# Mutating a nanobody against a CBM6 domain-containing protein

The target is a CBM6 domain-containing protein from Streptosporangiales.

Target sequence: MGAVPVVGEATAAPEGYVFAYQGSPTWVLVTMTAARRPDAYEVDLTTRDGRKVKLGNMTVQDGRGTWGATIPVAVHDILVLRFHTPGRDLLARFS

Starting nanobody, numbered sequentially along the chain: EVQLVESGGGLVQPGGSLRLSCAASGYTSGIFFMGWYRQAPGKGREFVAAIMWNGSTFYADSVKGRFTISRDNSKNTVYLQMNSLRAEDTAVYYCAAILGRNFSEQYWGQGTQVTVSS

Here is the predicted structure of the unmutated complex.
Amino acid sequence: MGAVPVVGEATAAPEGYVFAYQGSPTWVLVTMTAARRPDAYEVDLTTRDGRKVKLGNMTVQDGRGTWGATIPVAVHDILVLRFHTPGRDLLARFS
Amino acid sequence: EVQLVESGGGLVQPGGSLRLSCAASGYTSGIFFMGWYRQAPGKGREFVAAIMWNGSTFYADSVKGRFTISRDNSKNTVYLQMNSLRAEDTAVYYCAAILGRNFSEQYWGQGTQVTVSS
């Protein structure tokens, strides 16, 4: 699995990347490199079978930051991570 | 605190090769992720390649099959072998390190210029 870009839903502009590691448990690492405001995100994951899993809250500083979570699903079951902010969302869509 | 020093950049013709190095020093225990990002003039900083503590590797699609990341046995130095270089690979290449359980500690080097020009 390669790096999955985090893009603005409306803009498709890259603002960071997601890395997923298959293990027991599986985990994801998010690196933001060009995030726009706001600096706080609620993060969830949608599985390919439609389940939504809340992963927590991420903050960045000056458009940069890292964040991680363990997840109760296999990497192959991940459809999309969504990063909710007031006024816009970001997406990392797994192929 | 971790310090990162890149080296190996330079001018190279299309189709050529370069090898970048990133040496980490300081309190390097707990480095979880080491990798490379690049930034061309007027563009955002994009991911290139990374290696995890367990040896797993990640690559951007644009470099798969051309670039190879590796690490020495000490886990304190990573290398980026760049083959079949193209003009669009021209950028400042930055090394990054992320310490283990504290994901908020992301360290960057000062960058090394790679220029691919005929």
């Amino acid at each position: 699995m390669g790096a999955v870009p985090v893009v603005g839903e409306a803009t498709a502009a890259p603002e960071g990347y997601v890395f997923a590691y298959q293990g027991s448990p599986t985990w994801v690492l998010v690196t933001m490199t060009a995030a726009r405001r706001p600096d706080a995100y609620e993060v969830d994951l949608t599985t390919r079978d439609g389940r939504k899993v809340k992963l927590g809250n991420m903050t960045v500083q000056d458009g940069r930051g890292t964040w991680g979570a363990t997840i109760p699903v296999a990497v192959h079951d991940i459809l999309v991570l969504r990063f909710h902010t007031p006024g816009r969302d970001l997406l990392a869509r797994f192929s | 605190e971790v310090q990162l020093v890149e080296s190996g950049g330079g001018l190279v013709q299309p189709g050529g090769s370069l090898r970048l190095s990133c040496a980490a020093s300081g309190y390097t225990s707990g480095i979880f992720f080491m990798g490379w990002y690049r930034q061309a003039p007027g563009k955002g900083r994009e991911f290139v390649a990374a290696i995890m503590w367990n040896g797993s590797t990640f690559y951007a699609d644009s470099v798969k099959g051309r670039f190879t990341i590796s690490r020495d046995n000490s886990k304190n130095t990573v290398y980026l072998q760049m083959n079949s270089l193209r003009a669009e690979d021209t950028a400042v290449y930055y090394c990054a390190a992320i310490l283990g359980r504290n994901f908020s500690e992301q360290y960057w080097g000062q960058g090394t210029q790679v220029t691919v020009s005929s």

All structures and effects described here are computational predictions, and none has been confirmed by experiment.

## Round 1

Problem: What does E105L, in the nanobody's CDR3, do to the starting design?

Solution: It is predicted to be neutral. E105 has no consistent contact with the target, and leucine only grazes the target's T66, so removing the charge seems to matter little. The starting sequence remains the working design.

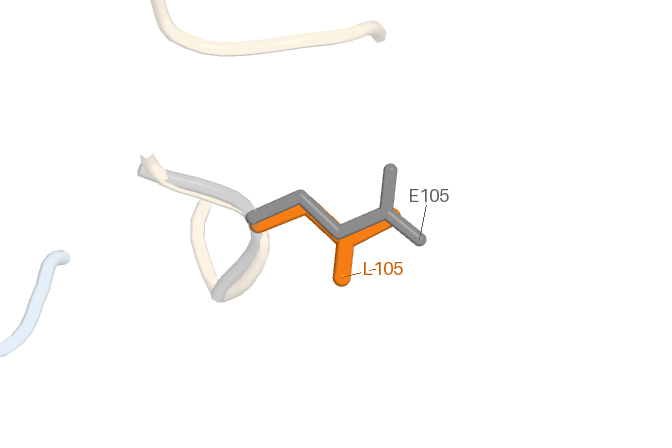
E105L, with no target residue close enough to draw; close-ups show the old side chain in gray, the new in orange and target residues in blue. In every panel, a dashed line is a polar contact in that particular model; the text follows the consensus of the predictions, so the two can differ.

## Round 2

Problem: How does the design respond to N54R in CDR2?

Solution: The mutation is expected to hurt and is dropped. N54 lies against the target's Y21 and hydrogen-bonds to it, whereas the arginine variant cannot be placed reliably on the target. A long, charged side chain may fit poorly where a short amide sat.

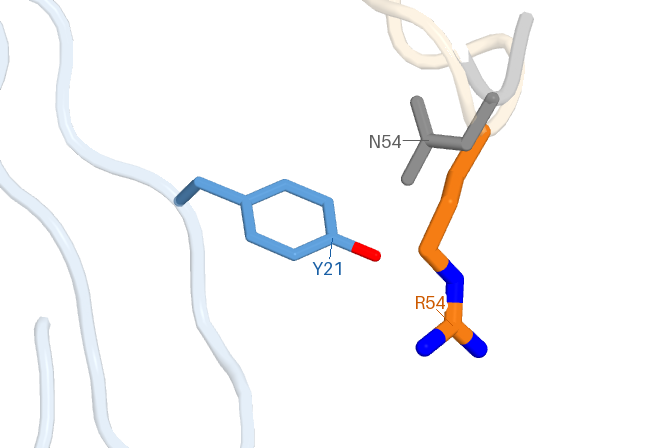
N54R beside the target's Y21.

## Round 3

Problem: What follows from I98E in CDR3?

Solution: The change is predicted to be deleterious and is discarded. I98 rests on the target's L29 and T66, and with glutamate the modelled complex becomes uncertain. Burying a carboxylate against this largely nonpolar patch would probably cost hydration and return little.

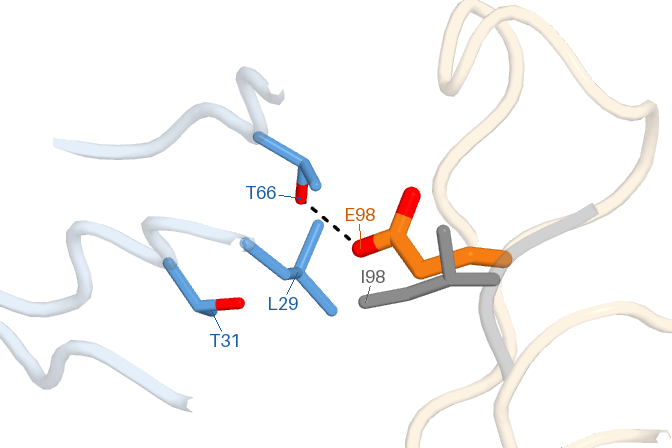
I98E with the target's L29, T31 and T66.

## Round 4

Problem: What happens when CDR3 receives both E105I and Q106M?

Solution: The pair is expected to help, and both mutations enter the working design. I105 gains a backbone hydrogen bond with the target's T66. Q106 touched T66, and M106 spans both T66 and T31, plausibly because its flexible, nonpolar chain suits the threonine methyl groups. The nanobody's W108 also reaches the target's T33, while its F103 leaves the target's L29. Neither mutation is tested alone, so the credit cannot be divided.

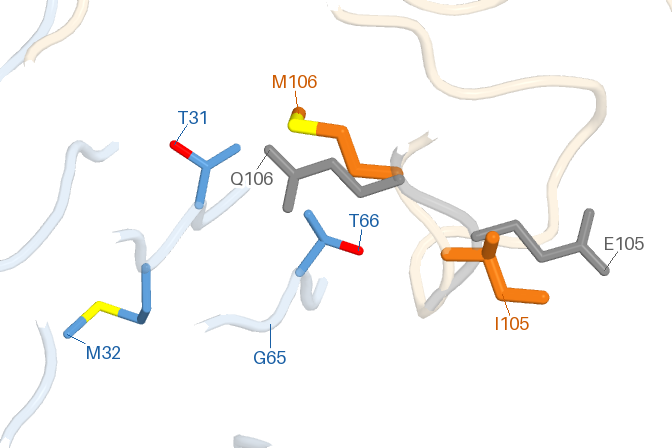
E105I and Q106M with the target's T31, M32, G65 and T66.

## Round 5

Problem: How does T57L in CDR2 compare with the working design?

Solution: It is predicted to be beneficial and is carried forward. T57 only brushes the target's M1, while L57 pairs with it through a hydrogen bond between the two backbones. Since that bond does not involve the side chain, leucine may act indirectly, by adjusting how this stretch of the nanobody lies.

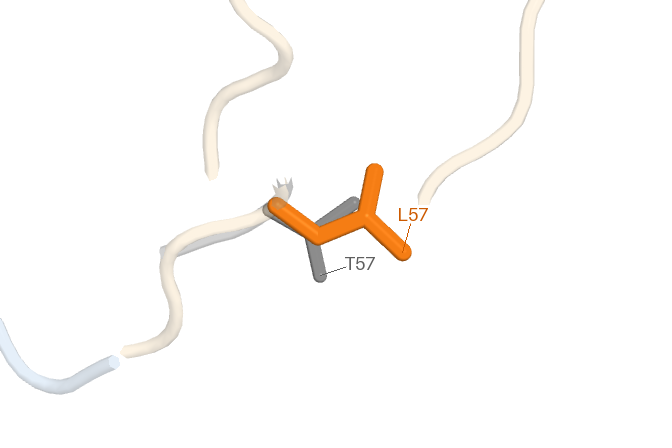
T57L, with no target residue near enough to be shown.

## Round 6

Problem: What is the effect of combining F58L in CDR2 with F103L in CDR3?

Solution: Together they are expected to hurt badly, and neither is kept. F58 sat against the target's M1 and F19, while F103 met the target's W27 and made a backbone hydrogen bond with T66. The double mutant has no dependable modelled position. Leucine offers less flat surface than phenylalanine, but this round cannot say at which site that matters.

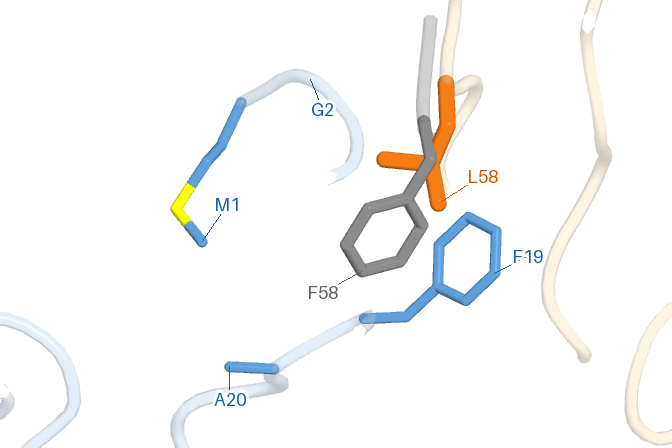
F58L with the target's M1, G2, F19 and A20.

## Round 7

Problem: How does CDR3 respond to I98W together with F103W?

Solution: The combination is predicted to be strongly deleterious and is set aside. I98 had covered the target's L29 and T66, with F103 nearby against the target's W27, and the variant no longer docks convincingly. Two bulky indole rings may crowd this region, though either could be responsible.

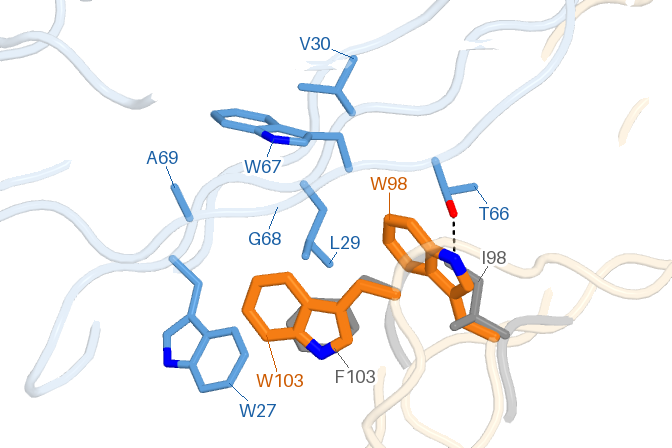
I98W and F103W with the target's W27, L29, V30, T66, W67, G68 and A69.

## Round 8

Problem: What does F33P do in CDR1?

Solution: Proline is expected to hurt, so the working design keeps phenylalanine. The nanobody's F33 bridges the target's F19 and L29, but P33 only skims L29. The nanobody's M52 picks up contact with F19, apparently without making up for the lost ring.

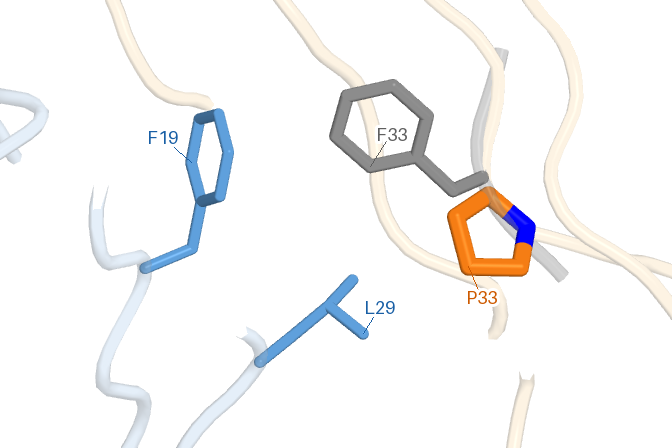
F33P with the target's F19 and L29.

## Round 9

Problem: What happens with F103L alone in CDR3?

Solution: The predicted effect is neutral, and the mutation is not adopted. Leucine gives up the contact with the target's W27 but retains the backbone hydrogen bond with T66. The ring thus seems dispensable in this design, which suggests that the loss in round 6 comes from F58L or from the combination.

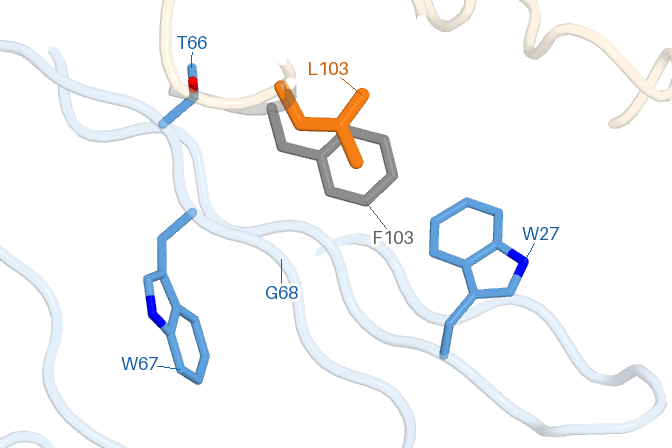
F103L with the target's W27, T66, W67 and G68.

## Round 10

Problem: How does the design fare with F33L in CDR1?

Solution: A strongly deleterious effect is predicted, and F33 stays. Leucine loses the target's F19 and hardly reaches L29. CDR3 changes too: F103 moves against the target's L29, and the backbone hydrogen bonds from F103, S104 and I105 to the target's T66 disappear. Being hydrophobic is apparently not enough at position 33, where the ring may also help position CDR3.

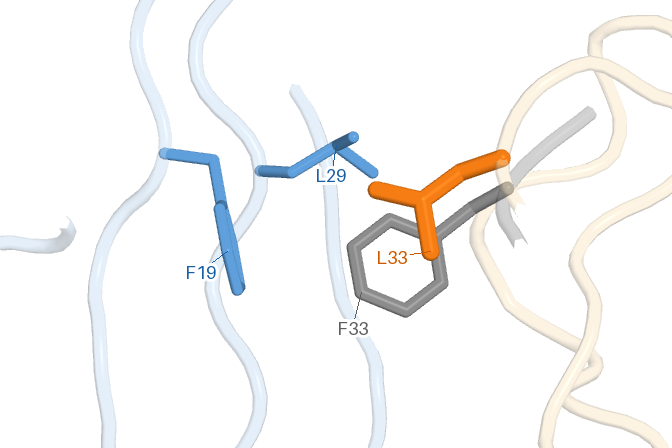
F33L with the target's F19 and L29.

## Round 11

Problem: What comes of G100I in CDR3?

Solution: It is expected to help greatly and joins the working design. Neither glycine nor isoleucine holds a contact with the target, so direct contacts do not explain the gain. Elsewhere, the nanobody's Y37, M52 and F103 settle against the target's Y17, F19 and L29, respectively. Backbone hydrogen bonds are lost from R45 to the target's T33 and from I105 to its T66. Replacing flexible glycine with a branched residue may steady the loop in a shape that fits better.

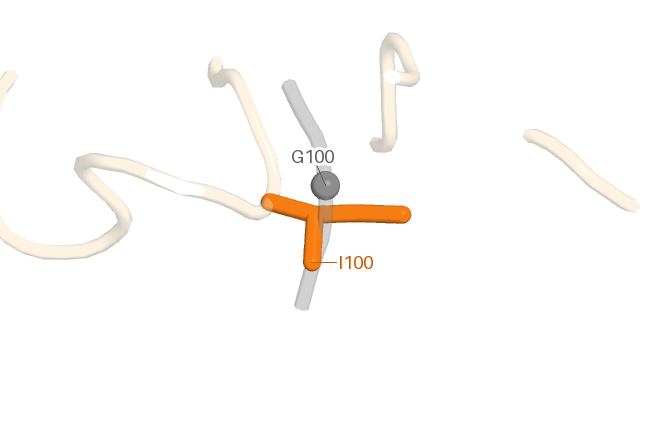
G100I, with no target residue within drawing range.

## Round 12

Problem: What is the result of F33K in CDR1?

Solution: Lysine is expected to hurt severely and is rejected. Where phenylalanine joined the target's F19 and L29, the variant yields no trustworthy complex. The likely cause is the loss of the ring, compounded by a charge on a hydrophobic surface.

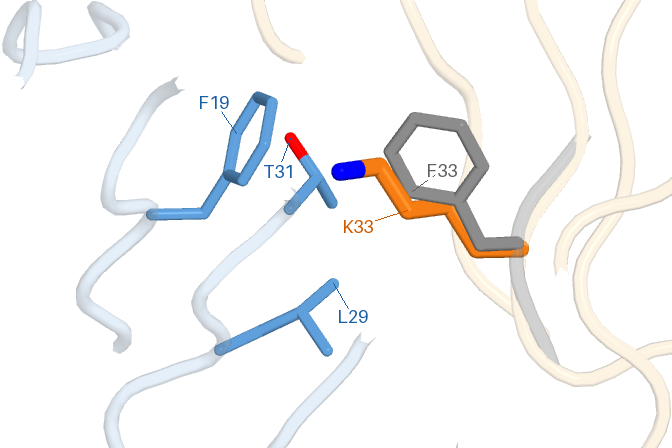
F33K, laid onto the earlier design's pose, with the target's F19, L29 and T31.

## Round 13

Problem: What does F103Y do in CDR3?

Solution: The mutation is predicted to be highly deleterious and is left out. F103 now lies against the target's L29 and W67, and tyrosine loses both, though it keeps the backbone hydrogen bond with T66. The nanobody's S104 loses its backbone pairing with T66, and its M52 leaves the target's F19. New contacts from F32 to the target's W27 and from N54 to its Y21 do not compensate. The added hydroxyl may be too polar or too long for this site.

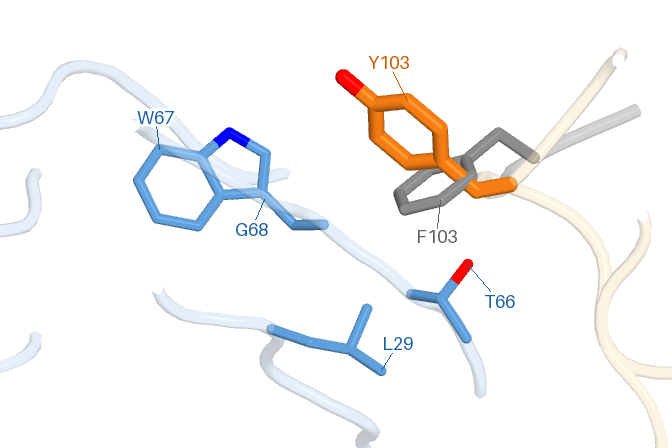
F103Y with the target's L29, T66, W67 and G68.

## Round 14

Problem: How does M52F in CDR2 affect the design?

Solution: It is predicted to be neutral, so the working design keeps methionine. Both side chains nestle among the target's F19, W27 and L29. This patch seems to accept either a flexible nonpolar chain or a ring, with no clear reward for the ring.

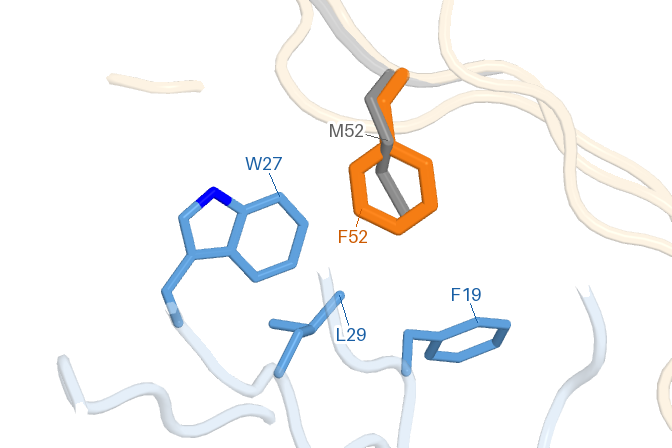
M52F with the target's F19, W27 and L29.

## Round 15

Problem: What results from pairing F33W in CDR1 with F58R in CDR2?

Solution: The pair is expected to hurt considerably and is not retained. The nanobody's F33 covered the target's F19 and L29, and its F58 covered M1, F19 and A20. With both replaced, the binding mode is unresolved. Extra bulk and a new charge around the target's F19 are both plausible causes.

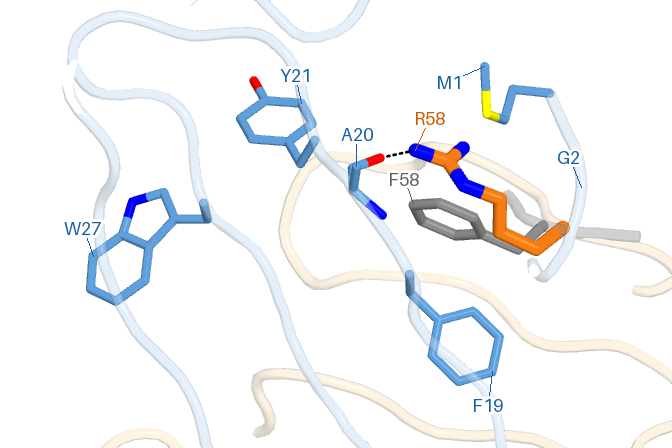
F58R with the target's M1, G2, F19, A20, Y21 and W27.

## Round 16

Problem: What about F33M in CDR1 along with S56W in CDR2?

Solution: This variant is predicted to be deleterious, leaving the working design unchanged. S56 touched the target's Y21, and W56 extends to M1 and Q22 as well, while the nanobody's F32 gains the target's W27. M33, however, loses the target's F19 and makes only glancing contact with L29. Earlier rounds make F33M the likelier cause, but the two mutations are not separated.

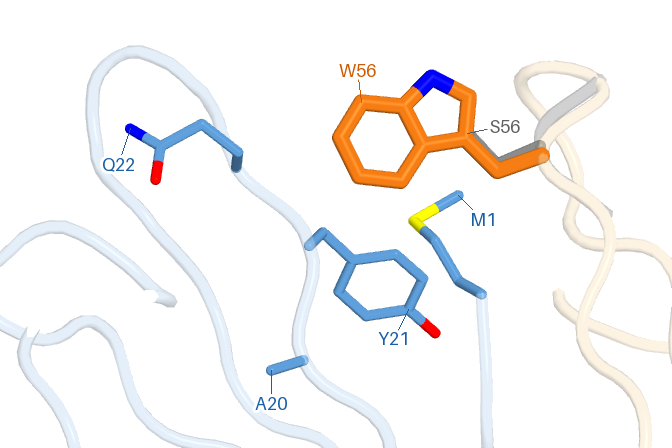
S56W with the target's M1, A20, Y21 and Q22.

## Round 17

Problem: What does F58R in CDR2 do by itself?

Solution: It is expected to hurt substantially and is not taken forward. Arginine keeps the target's F19, reaches G2 and Y21 and hydrogen-bonds to the backbone of A20, but no longer rests on M1. Although the nanobody's F32 gains the target's W27, CDR2 loosens: M52 leaves W27, S56 leaves Y21, and L57 loses its backbone pairing with M1. The phenyl ring probably helps seat this whole segment. F58R could also account for round 15, leaving the effect of F33W unknown.

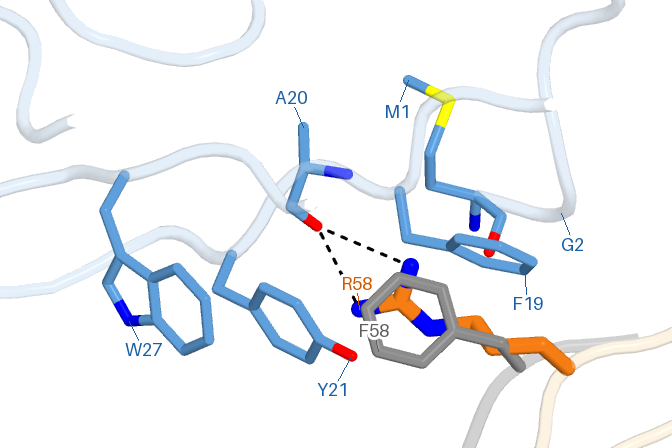
F58R with the target's M1, G2, F19, A20, Y21 and W27.

## Round 18

Problem: How does F33R in CDR1 fare?

Solution: Arginine is predicted to be strongly deleterious and is discarded. The phenyl ring that spanned the target's F19 and L29 is gone, and the variant's placement is uncertain. As with lysine, a charged side chain seems ill suited to this nonpolar site.

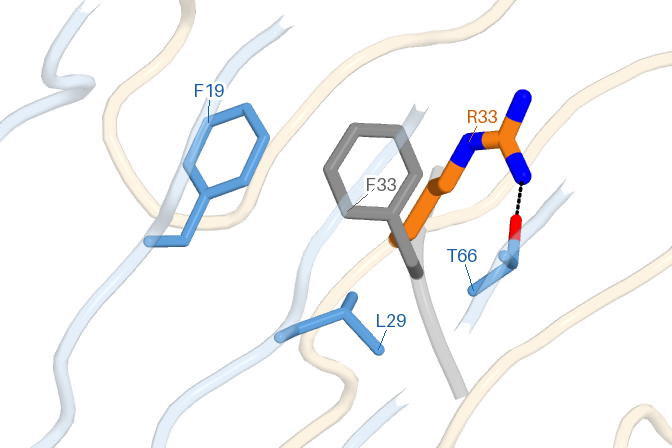
F33R with the target's F19, L29 and T66.

## The final design

The best design is the working design from round 11, carrying T57L, G100I, E105I and Q106M. It is predicted to be far better than the start, with a confidently modelled interface.

Final sequence: EVQLVESGGGLVQPGGSLRLSCAASGYTSGIFFMGWYRQAPGKGREFVAAIMWNGSLFYADSVKGRFTISRDNSKNTVYLQMNSLRAEDTAVYYCAAILIRNFSIMYWGQGTQVTVSS

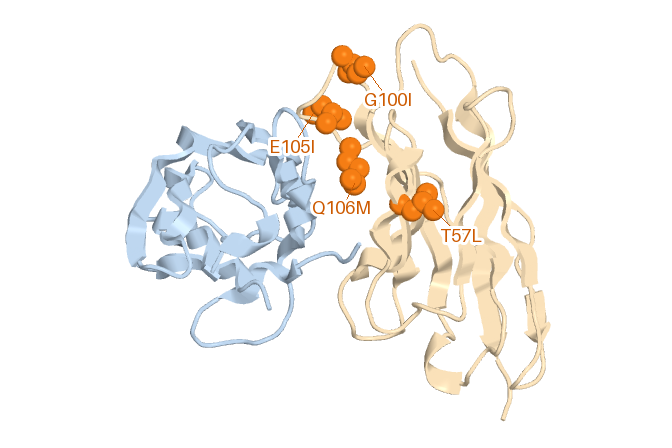
The final complex, with the target in pale blue, the nanobody in pale orange and the side chains that differ from the start as orange spheres.

## What this target wants from a binder

The predictions favor nonpolar cover for the target's strand residues F19, W27 and L29. Phenylalanine is preferred at nanobody positions 33 and 58, both of which meet F19, while position 52 accepts methionine or phenylalanine. The untested framework residues Y37 and F47 extend this cover to the target's Y17.

In CDR3, the predictions favor I98 and F103 against the target's L29, although leucine at 103 is tolerated in an earlier design. M106, introduced together with I105, covers the target's T31 and T66. Backbone hydrogen bonds secure the edges, from L57 and Y59 to the target's M1 and from F103 and S104 to its T66. Isoleucine at 100 is strongly favored over glycine, perhaps for the shape it gives the loop.

The predictions argue against trading F33 for smaller or charged residues, against arginine at 54 or 58, glutamate at 98 and tyrosine at 103, and against tryptophan at 98 and 103 together. New contacts are not expected to pay when they come at the cost of the central hydrophobic packing or the backbone pairing around it.